Biochemist: The target is a resolvase/invertase-type recombinase catalytic domain-containing protein from an unclassified Amycolatopsis.

Target sequence: MSNSGLAAVLDAPRMAIGSTYGYMRVPCNVPDRKVCRLENQVVRYAKARGLYFVRFFSEFNCGSREAFEELVVELIHTDSHHVVVPSLRHLSHNALLQDLMLDRLSFTAHADVYAVHLKSKFE

Starting nanobody, numbered sequentially: EVQLQASGGGLVQAGGSLRLSCAASRSLSDLKYVGWYRQAPGKQRELVASINIYGYTLYPDSVKGRFAISRDNAENTVYLQMNSLKPEDTAVYYCNTYLNFSRSFWGQGTQVTVSS

Predicted complex (target, then binder):
Amino acid sequence: MSNSGLAAVLDAPRMAIGSTYGYMRVPCNVPDRKVCRLENQVVRYAKARGLYFVRFFSEFNCGSREAFEELVVELIHTDSHHVVVPSLRHLSHNALLQDLMLDRLSFTAHADVYAVHLKSKFE
Amino acid sequence: EVQLQASGGGLVQAGGSLRLSCAASRSLSDLKYVGWYRQAPGKQRELVASINIYGYTLYPDSVKGRFAISRDNAENTVYLQMNSLKPEDTAVYYCNTYLNFSRSFWGQGTQVTVSS
């Protein structure tokens, strides 16, 4: 039992300021092991920066943005201001759409976006 | 695969309290996240409390200070204590979990009705 976690929530209203969500695309042909590696990279990135990681919103269908819109709503609802992606390509491969999504996170959800640089030597 | 069973809902007067339970078919130590969400008719499902495997809790302002989420690993159950209930808290309450960070599982809902 962690008293510090419970006490922080009950006694310290500022604990929510570090709340962080992940966002990623999981194409249907990607092995589960690779998805788990990406997830772990995102979680480790957040932990290294002292951010409290909540959960992922993930897109499973090609071109979909349903999970992105749900993320925006939940960021606003929980007053959370941090999003971590494996790379900006997980928002979109299209530069214009990527910029629009970053703008939506910044101006609508007041969230900062962090990209973990993928360290793949052969992919 | 995870089975979740949400219970503890009911009818209560404004200002009253209820305690919801979410029982899991697996050890809570395997669940990366447990969240309580609610959905009122005609509204979007919204988070009311979450706790992750590290014990970090999160509440939206609408319930902060009134609701408390907790884990009981011995009973394999996550609880939502709801105090100072208001009519606007009337909704179906659902618990959900993620086995790894991206695959979610939801329990059946339990109705909470707060009368004035």
């Amino acid at each position: 039992m962690s008293n510090s976690g419970l006490a922080a929530v009950l006694d310290a209203p500022r604990m929510a300021i570090g709340s962080t969500y992940g966002y990623m695309r999981v194409p249907c042909n990607v092995p589960d092991r690779k998805v788990c590696r990406l997830e772990n990279q995102v979680v480790r990135y957040a932990k290294a920066r002292g951010l409290y990681f909540v959960r992922f919103f993930s897109e499973f269908n090609c071109g979909s943005r349903e999970a992105f819109e749900e993320l925006v709503v939940e960021l606003i609802h929980t007053d959370s201001h941090h999003v971590v992606v494996p790379s900006l390509r997980h928002l979109s491969h299209n530069a214009l759409l990527q910029d629009l999504m970053l703008d939506r996170l910044s101006f609508t959800a007041h969230a900062d976006v962090y990209a973990v640089h993928l360290k793949s030597k052969f992919e | 695969e995870v089975q979740l069973q949400a219970s503890g809902g009911g009818l209560v007067q404004a200002g009253g309290s209820l305690r919801l339970s979410c029982a899991a078919s697996r050890s809570l130590s395997d669940l990366k996240y447990v969240g309580w969400y609610r959905q009122a008719p005609g509204k979007q499902r919204e988070l009311v409390a979450s706790i992750n495997i590290y014990g970090y809790t999160l509440y939206p302002d609408s319930v902060k200070g009134r609701f408390a989420i907790s884990r009981d690993n011995a009973e394999n159950t996550v609880y939502l204590q709801m105090n100072s209930l208001k009519p606007e808290d009337t909704a179906v309450y659902y618990c959900n979990t993620y086995l790894n960070f991206s695959r979610s599982f939801w329990g059946q809902g339990t109705q909470v009705t707060v009368s004035s």

Structural biologist: Every structure and outcome here comes from prediction, with no binding measured.

Biochemist: The first mutant changes Y to F at position 56 and T to P at position 57, in the binder's CDR2. Y56 rests on target Y52, while T57 makes no lasting contact. Would the predicted complex be more or less stable?

Structural biologist: Much less stable, with no reliable placement of the binder. Proline may distort the backbone, but its effect can't be separated from losing the hydroxyl. The starting design remains our reference.

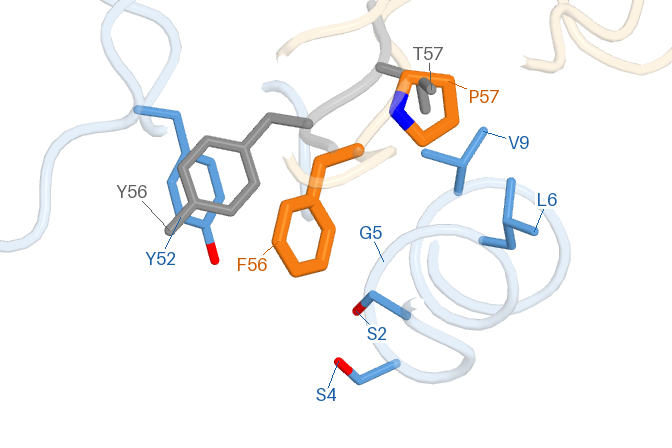
Y to F at 56 and T to P at 57, overlaid on the reference near target Y52, with old side chains gray, new ones orange and target residues blue. Each close-up shows one of several predicted models, with close polar atoms joined by dashes; some don't hold up in repeat predictions, and the text doesn't count them.

Biochemist: Binder L58, in CDR2, nestles against target S19, V54 and T78. Does predicted binding get worse or better with L to W at position 58?

Structural biologist: Far worse, most likely. No convincing pose emerges, perhaps because the indole is too bulky for that space.

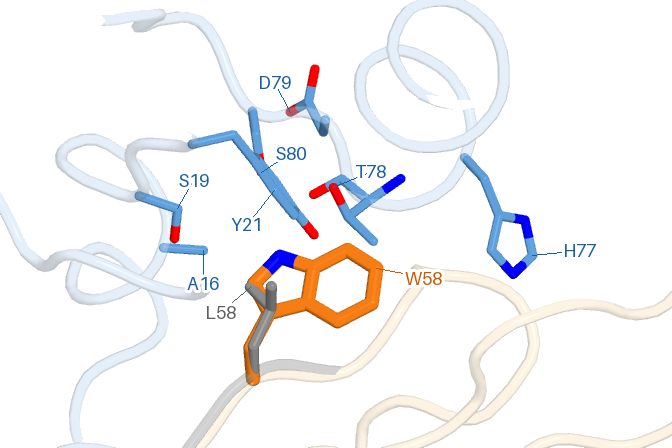
L to W at 58, overlaid on the reference near target S19 and T78.

Biochemist: Take T to S at position 57 and S to I at position 102. Binder T57 has no steady partner; S102, in CDR3, hydrogen-bonds to target E39 through backbone and side chain. Does predicted binding rise?

Structural biologist: No, it falls sharply, leaving the pose uncertain. Isoleucine can't donate a side-chain hydrogen bond to the carboxylate, though either mutation could be responsible.

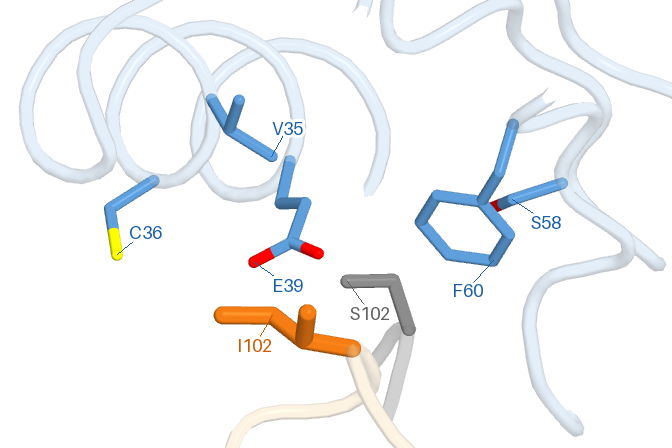
S to I at 102, overlaid on the reference near target E39.

Biochemist: Consider Y to L at position 56 and L to N at position 58, which touch target Y52 and the S19, V54, T78 patch, respectively. I claim this mutant binds better. Agree or disagree?

Structural biologist: Disagree; it is predicted to bind far worse, without a dependable pose. Polar asparagine may suit the partly greasy patch poorly, but the ring at 56 disappears too.

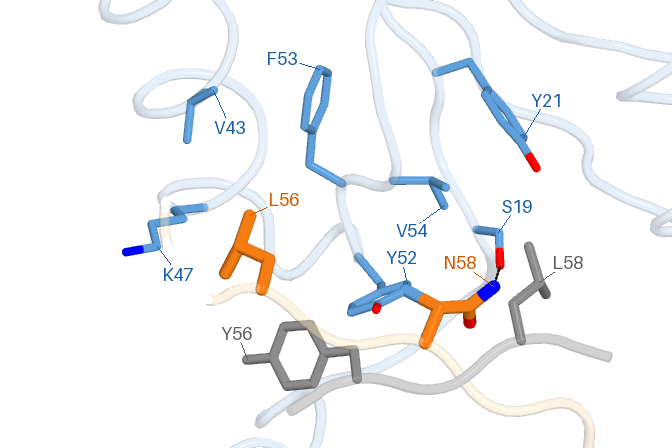
Y to L at 56 and L to N at 58, near target S19, Y52 and V54.

Biochemist: Binder N52, in CDR2, hydrogen-bonds to the backbone of target F53. What does N to V at position 52 do to binding?

Structural biologist: Predicted binding becomes much weaker, and the placement is unclear. Valine has no polar group for that backbone, which probably matters.

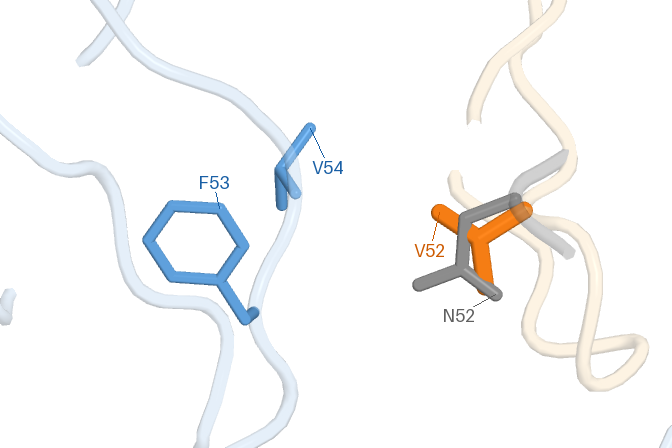
N to V at 52, overlaid on the reference near target F53 and V54.

Biochemist: Binder L58 lies against target S19, V54 and T78, and N100, in CDR3, grazes target E39. With L to I at position 58 and N to G at position 100, would the complex be more or less stable?

Structural biologist: Much less stable in the prediction, with no settled pose. Isoleucine's branching may fit badly, or glycine may loosen CDR3.

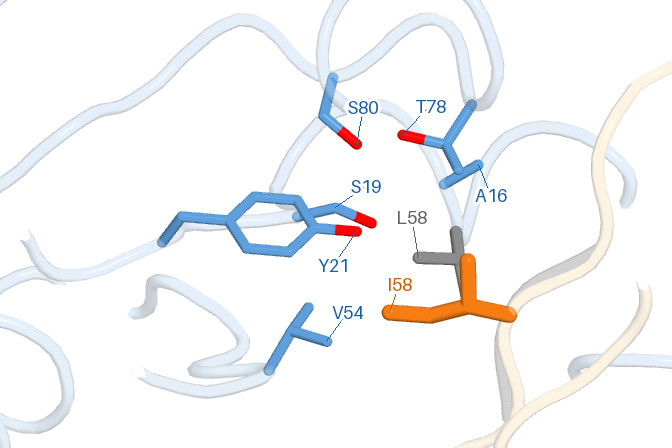
L to I at 58, overlaid on the reference near target S19, V54 and T78.

Biochemist: Next are K to F at position 32, in CDR1, and N to R at position 100. Binder K32 has no stable contact, and N100 only brushes target E39. Worse or better?

Structural biologist: Better, the prediction says. F32 lies against target F53, while R100 still only skims E39. Binder L47, N52 and Y54 also gain contacts with target E74, the V54 backbone and V43, respectively. Pairing aromatic rings may help seat the binder, though this mutant alone can't assign credit. It becomes the reference.

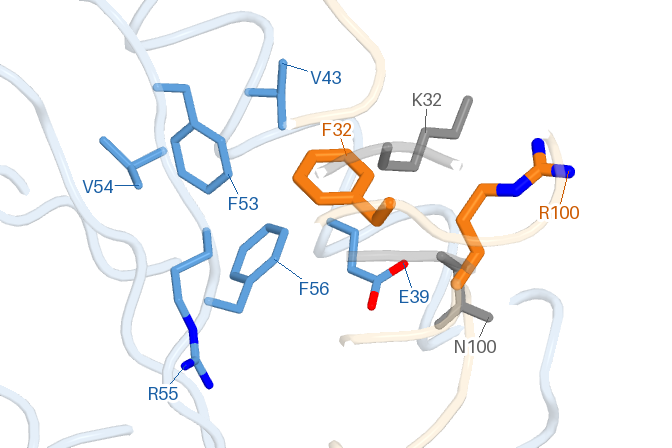
K to F at 32 and N to R at 100, near target E39 and F53.

Biochemist: Binder F32 now leans on target F53. Does predicted binding rise after F to K at position 32, keeping R100?

Structural biologist: No, it drops steeply, and no trustworthy pose remains. So R100 alone doesn't deliver the gain; the phenylalanine appears necessary, probably for covering F53.

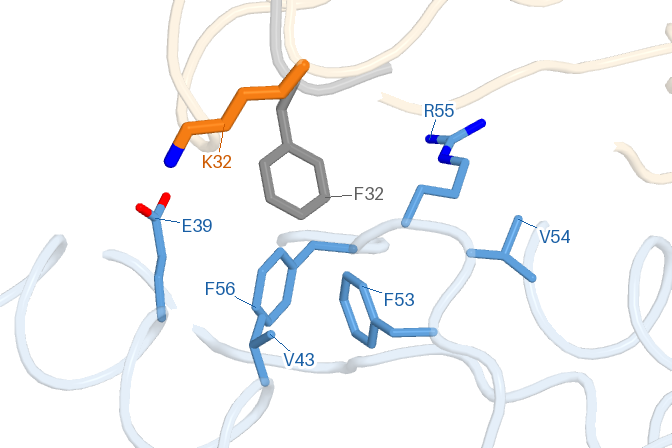
F to K at 32, near target F53.

Biochemist: In the reference, CDR3's Y98 hydrogen-bonds to target E39 and presses on target F56. Suppose I claim Y to Q at position 98 makes a better binder?

Structural biologist: Agree, it is predicted to bind far better. Q98 gives up E39 but still touches F56 and hydrogen-bonds to its backbone, while binder Y56 gains a hydrogen bond to target S19. A slim amide probably reaches that strand's backbone more easily than a ring does. This is the new reference.

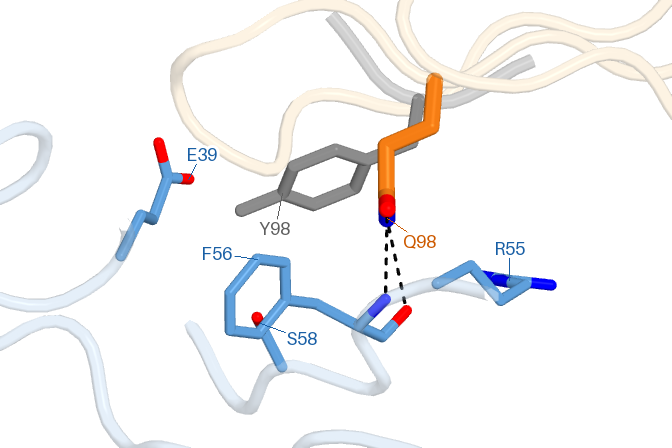
Y to Q at 98, near target E39 and F56.

Biochemist: Binder Y56 has that bond to S19 and touches target Y52 and V54. What follows from Y to N at position 56?

Structural biologist: Predicted binding is essentially unchanged. N56 keeps Y52 and hydrogen-bonds to the target's F53 backbone, while binder T57's backbone bonds to Y52 and L58 touches S19. These contacts may offset the lost ones. The reference keeps Y56.

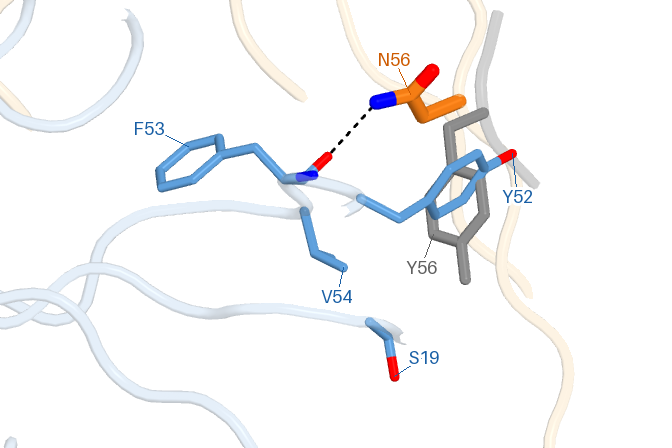
Y to N at 56, near target S19, Y52, F53 and V54.

Biochemist: Binder F101, in CDR3, sits against D32 and C36 on a target helix. Would F to K at position 101 make the complex more or less stable?

Structural biologist: About equally stable, as modelled. K101 touches D32 and forms a salt bridge with it but leaves C36, apparently an even trade. F101 stays.

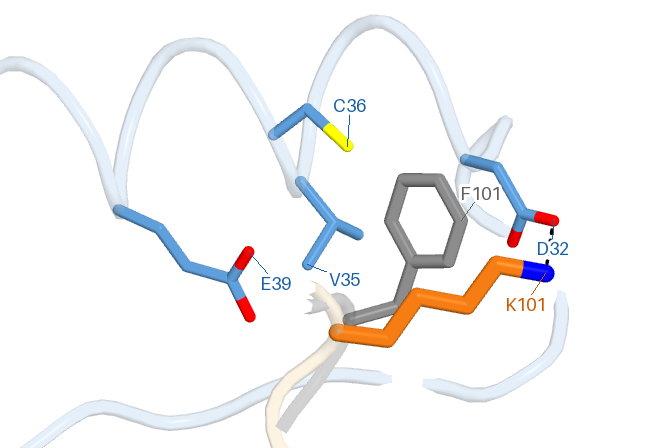
F to K at 101, near target D32 and C36.

Biochemist: Binder Y33, in CDR1, lies on target V54 and R55. Is Y to R at position 33 worse or better for predicted binding?

Structural biologist: Much worse, most likely, with no credible pose. A positive charge beside R55 may be repelled, and the ring's packing is gone.

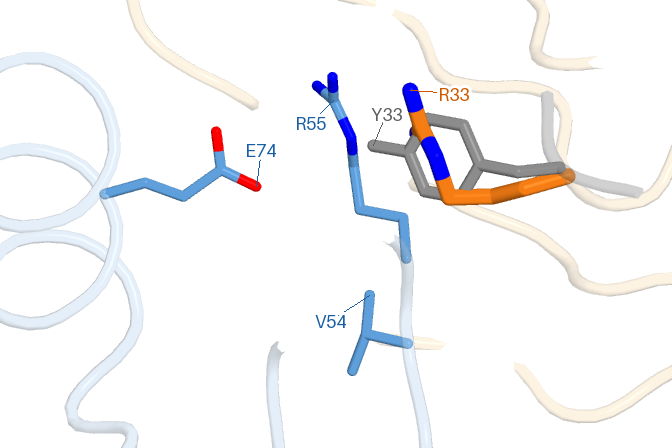
Y to R at 33, overlaid on the reference near target V54, R55 and E74.

Biochemist: Now Y to W at position 33 and S to Y at position 104, in CDR3. Binder Y33 covers target V54 and R55; S104 hardly reaches R55. Does predicted binding rise?

Structural biologist: No, it falls. W33 keeps both partners, and Y104 touches target R55 and F60 and hydrogen-bonds to the F56 and S58 backbones. Binder R103 loses target F60, but the contacts don't clearly explain the decline.

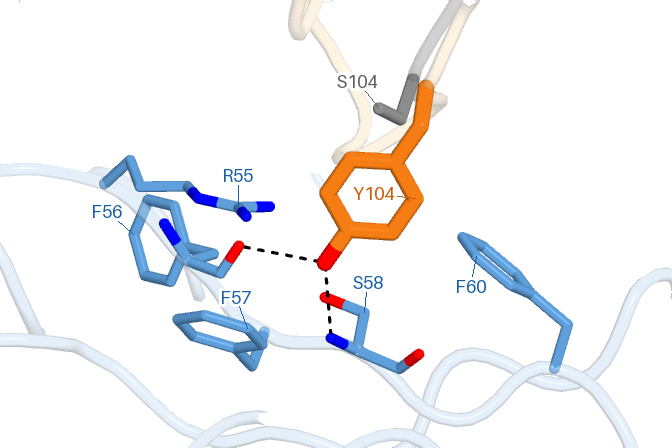
S to Y at 104, near target R55, F56, S58 and F60.

Biochemist: Binder Q98 bonds to target F56's backbone, and R103 rests on target F60. My claim is that Q to F at position 98 with R to W at position 103 binds better. Agree?

Structural biologist: Disagree; predicted binding is far worse. The pose shifts, F98 lies on target R55, W103 finds no steady partner, and binder S102 loses its hydrogen bond to target S58. Both substitutions remove contacts that may hold CDR3 in place.

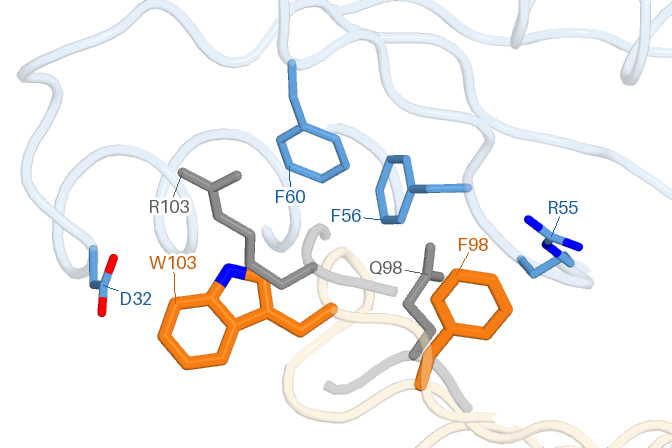
Q to F at 98 and R to W at 103, near target R55, F56 and F60.

Biochemist: What comes of Y to T at position 56 with Q to Y at position 98? Binder Y56 contacts target S19, Y52 and V54, and Q98 holds target F56.

Structural biologist: Binding is predicted to become much weaker. T56 retains only Y52, and Y98 returns to E39, touching F56 without the backbone bond. Undoing the earlier gain at 98 could explain much of this, though threonine may contribute.

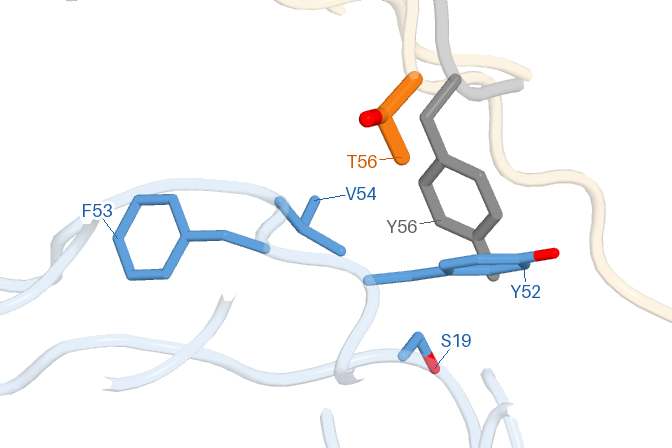
Y to T at 56, near target S19, Y52 and V54.

Biochemist: Binder N52 bonds to target F53's backbone, and S102 to target E39 and S58. With N to G at position 52 and S to D at position 102, is the complex more or less stable?

Structural biologist: Much less stable, by prediction. G52 makes no lasting contact, D102 keeps only its backbone bond to E39, and binder Y56 loses target S19 and V54. Both the missing amide and an acid facing E39 are plausible causes.

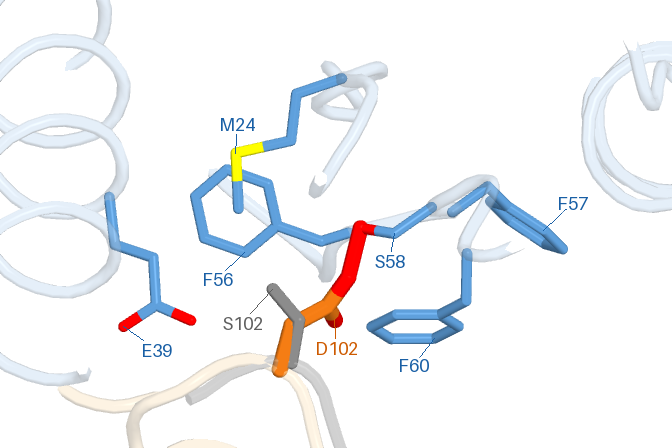
S to D at 102, near target E39 and S58.

Biochemist: Binder Q98 engages both the backbone and the surface of target F56. Does Q to W at position 98 make binding worse or better?

Structural biologist: Far worse, the prediction suggests. W98 scarcely meets F56, and binder Y56 loses its bond to target S19. Like the other aromatics here, it misses the backbone hydrogen bond, which probably costs it.

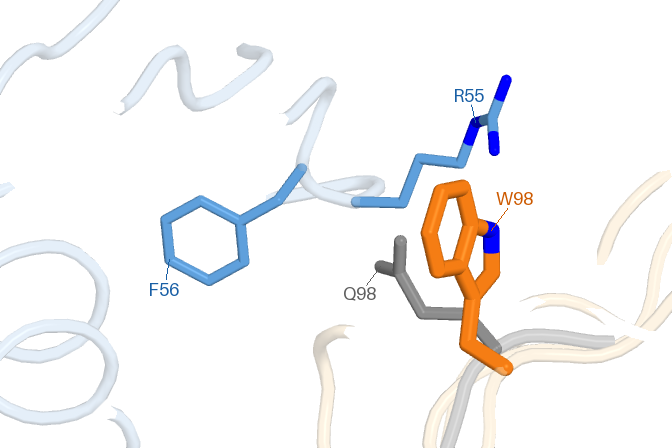
Q to W at 98, near target R55 and F56.

Biochemist: Take Y to Q at position 33 and R to I at position 103. Binder Y33 contacts target V54 and R55, and R103 contacts target F60. Does predicted binding rise?

Structural biologist: No, it falls heavily, with no well-defined pose. Losing the ring or arginine's long reach could each be responsible.

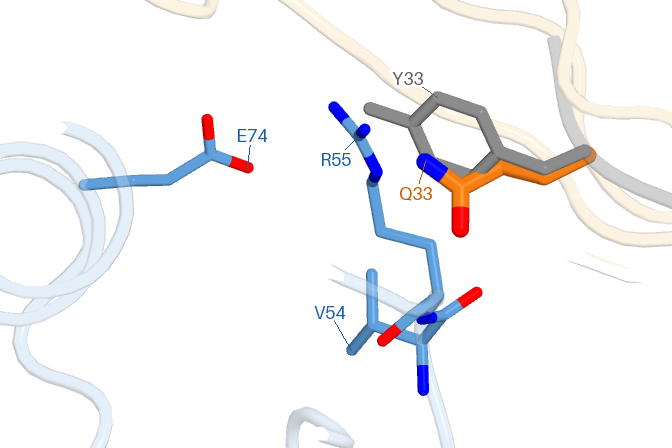
Y to Q at 33, overlaid on the reference near target V54 and R55.

Biochemist: I claim that Y to I at position 33, on the same target V54 and R55, gives a better binder. Agree or disagree?

Structural biologist: Disagree; it is expected to bind far worse. I33 keeps both partners and binder S104 gains a hydrogen bond to R55, so the contacts don't explain it. Tyrosine's particular shape may matter.

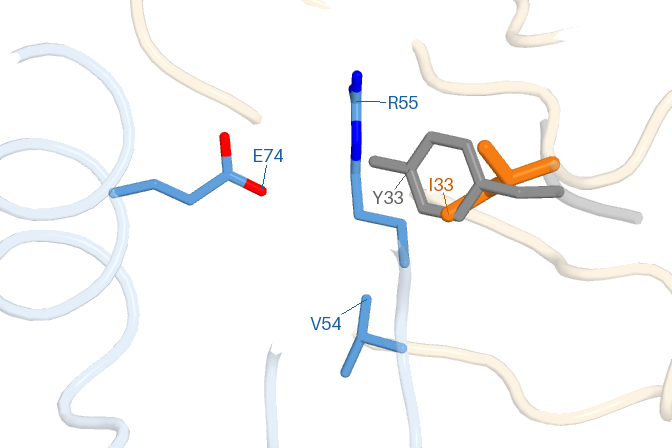
Y to I at 33, near target V54, R55 and E74.

Biochemist: Which design is best overall?

Structural biologist: The one carrying K to F at position 32, Y to Q at position 98 and N to R at position 100. It is predicted to bind far better than the starting design, with a confidently modelled interface.

Final sequence: EVQLQASGGGLVQAGGSLRLSCAASRSLSDLFYVGWYRQAPGKQRELVASINIYGYTLYPDSVKGRFAISRDNAENTVYLQMNSLKPEDTAVYYCNTQLRFSRSFWGQGTQVTVSS

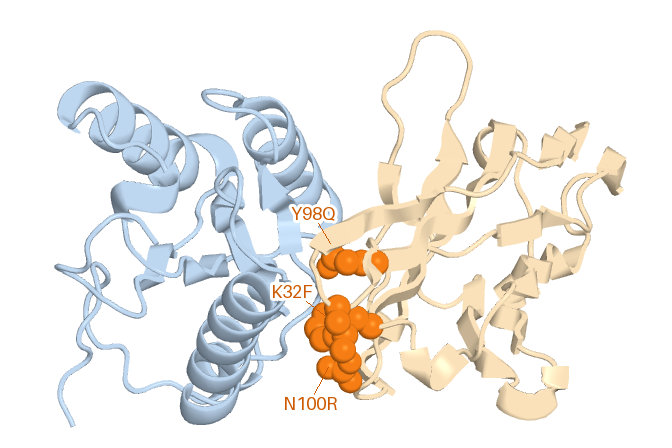
The final complex, with the target pale blue, the binder pale orange and side chains differing from the start as orange spheres.

Biochemist: So what does this target want from a binder?

Structural biologist: The predictions favor close recognition of target Y52 through F56, with binder F32 against F53, Y33 over V54 and R55, and the amides of N52 and Q98 bonding to the backbone. They also favor leucine at 58 against target V54 and T78. Serine at 102, beside target E39, and arginine at 103, on target F60, look worth keeping, though neither is changed alone. Framework Y37, E46, L47 and P60 meet target R55, E74 and H77, but go untested. Binder position 56 tolerates asparagine, and 101 tolerates lysine.

The predictions disfavor aromatics at binder position 98, lysine at 32, valine at 52, tryptophan at 58, and arginine or isoleucine at 33. Throughout, they reward well-matched shapes and backbone hydrogen bonds more than added bulk.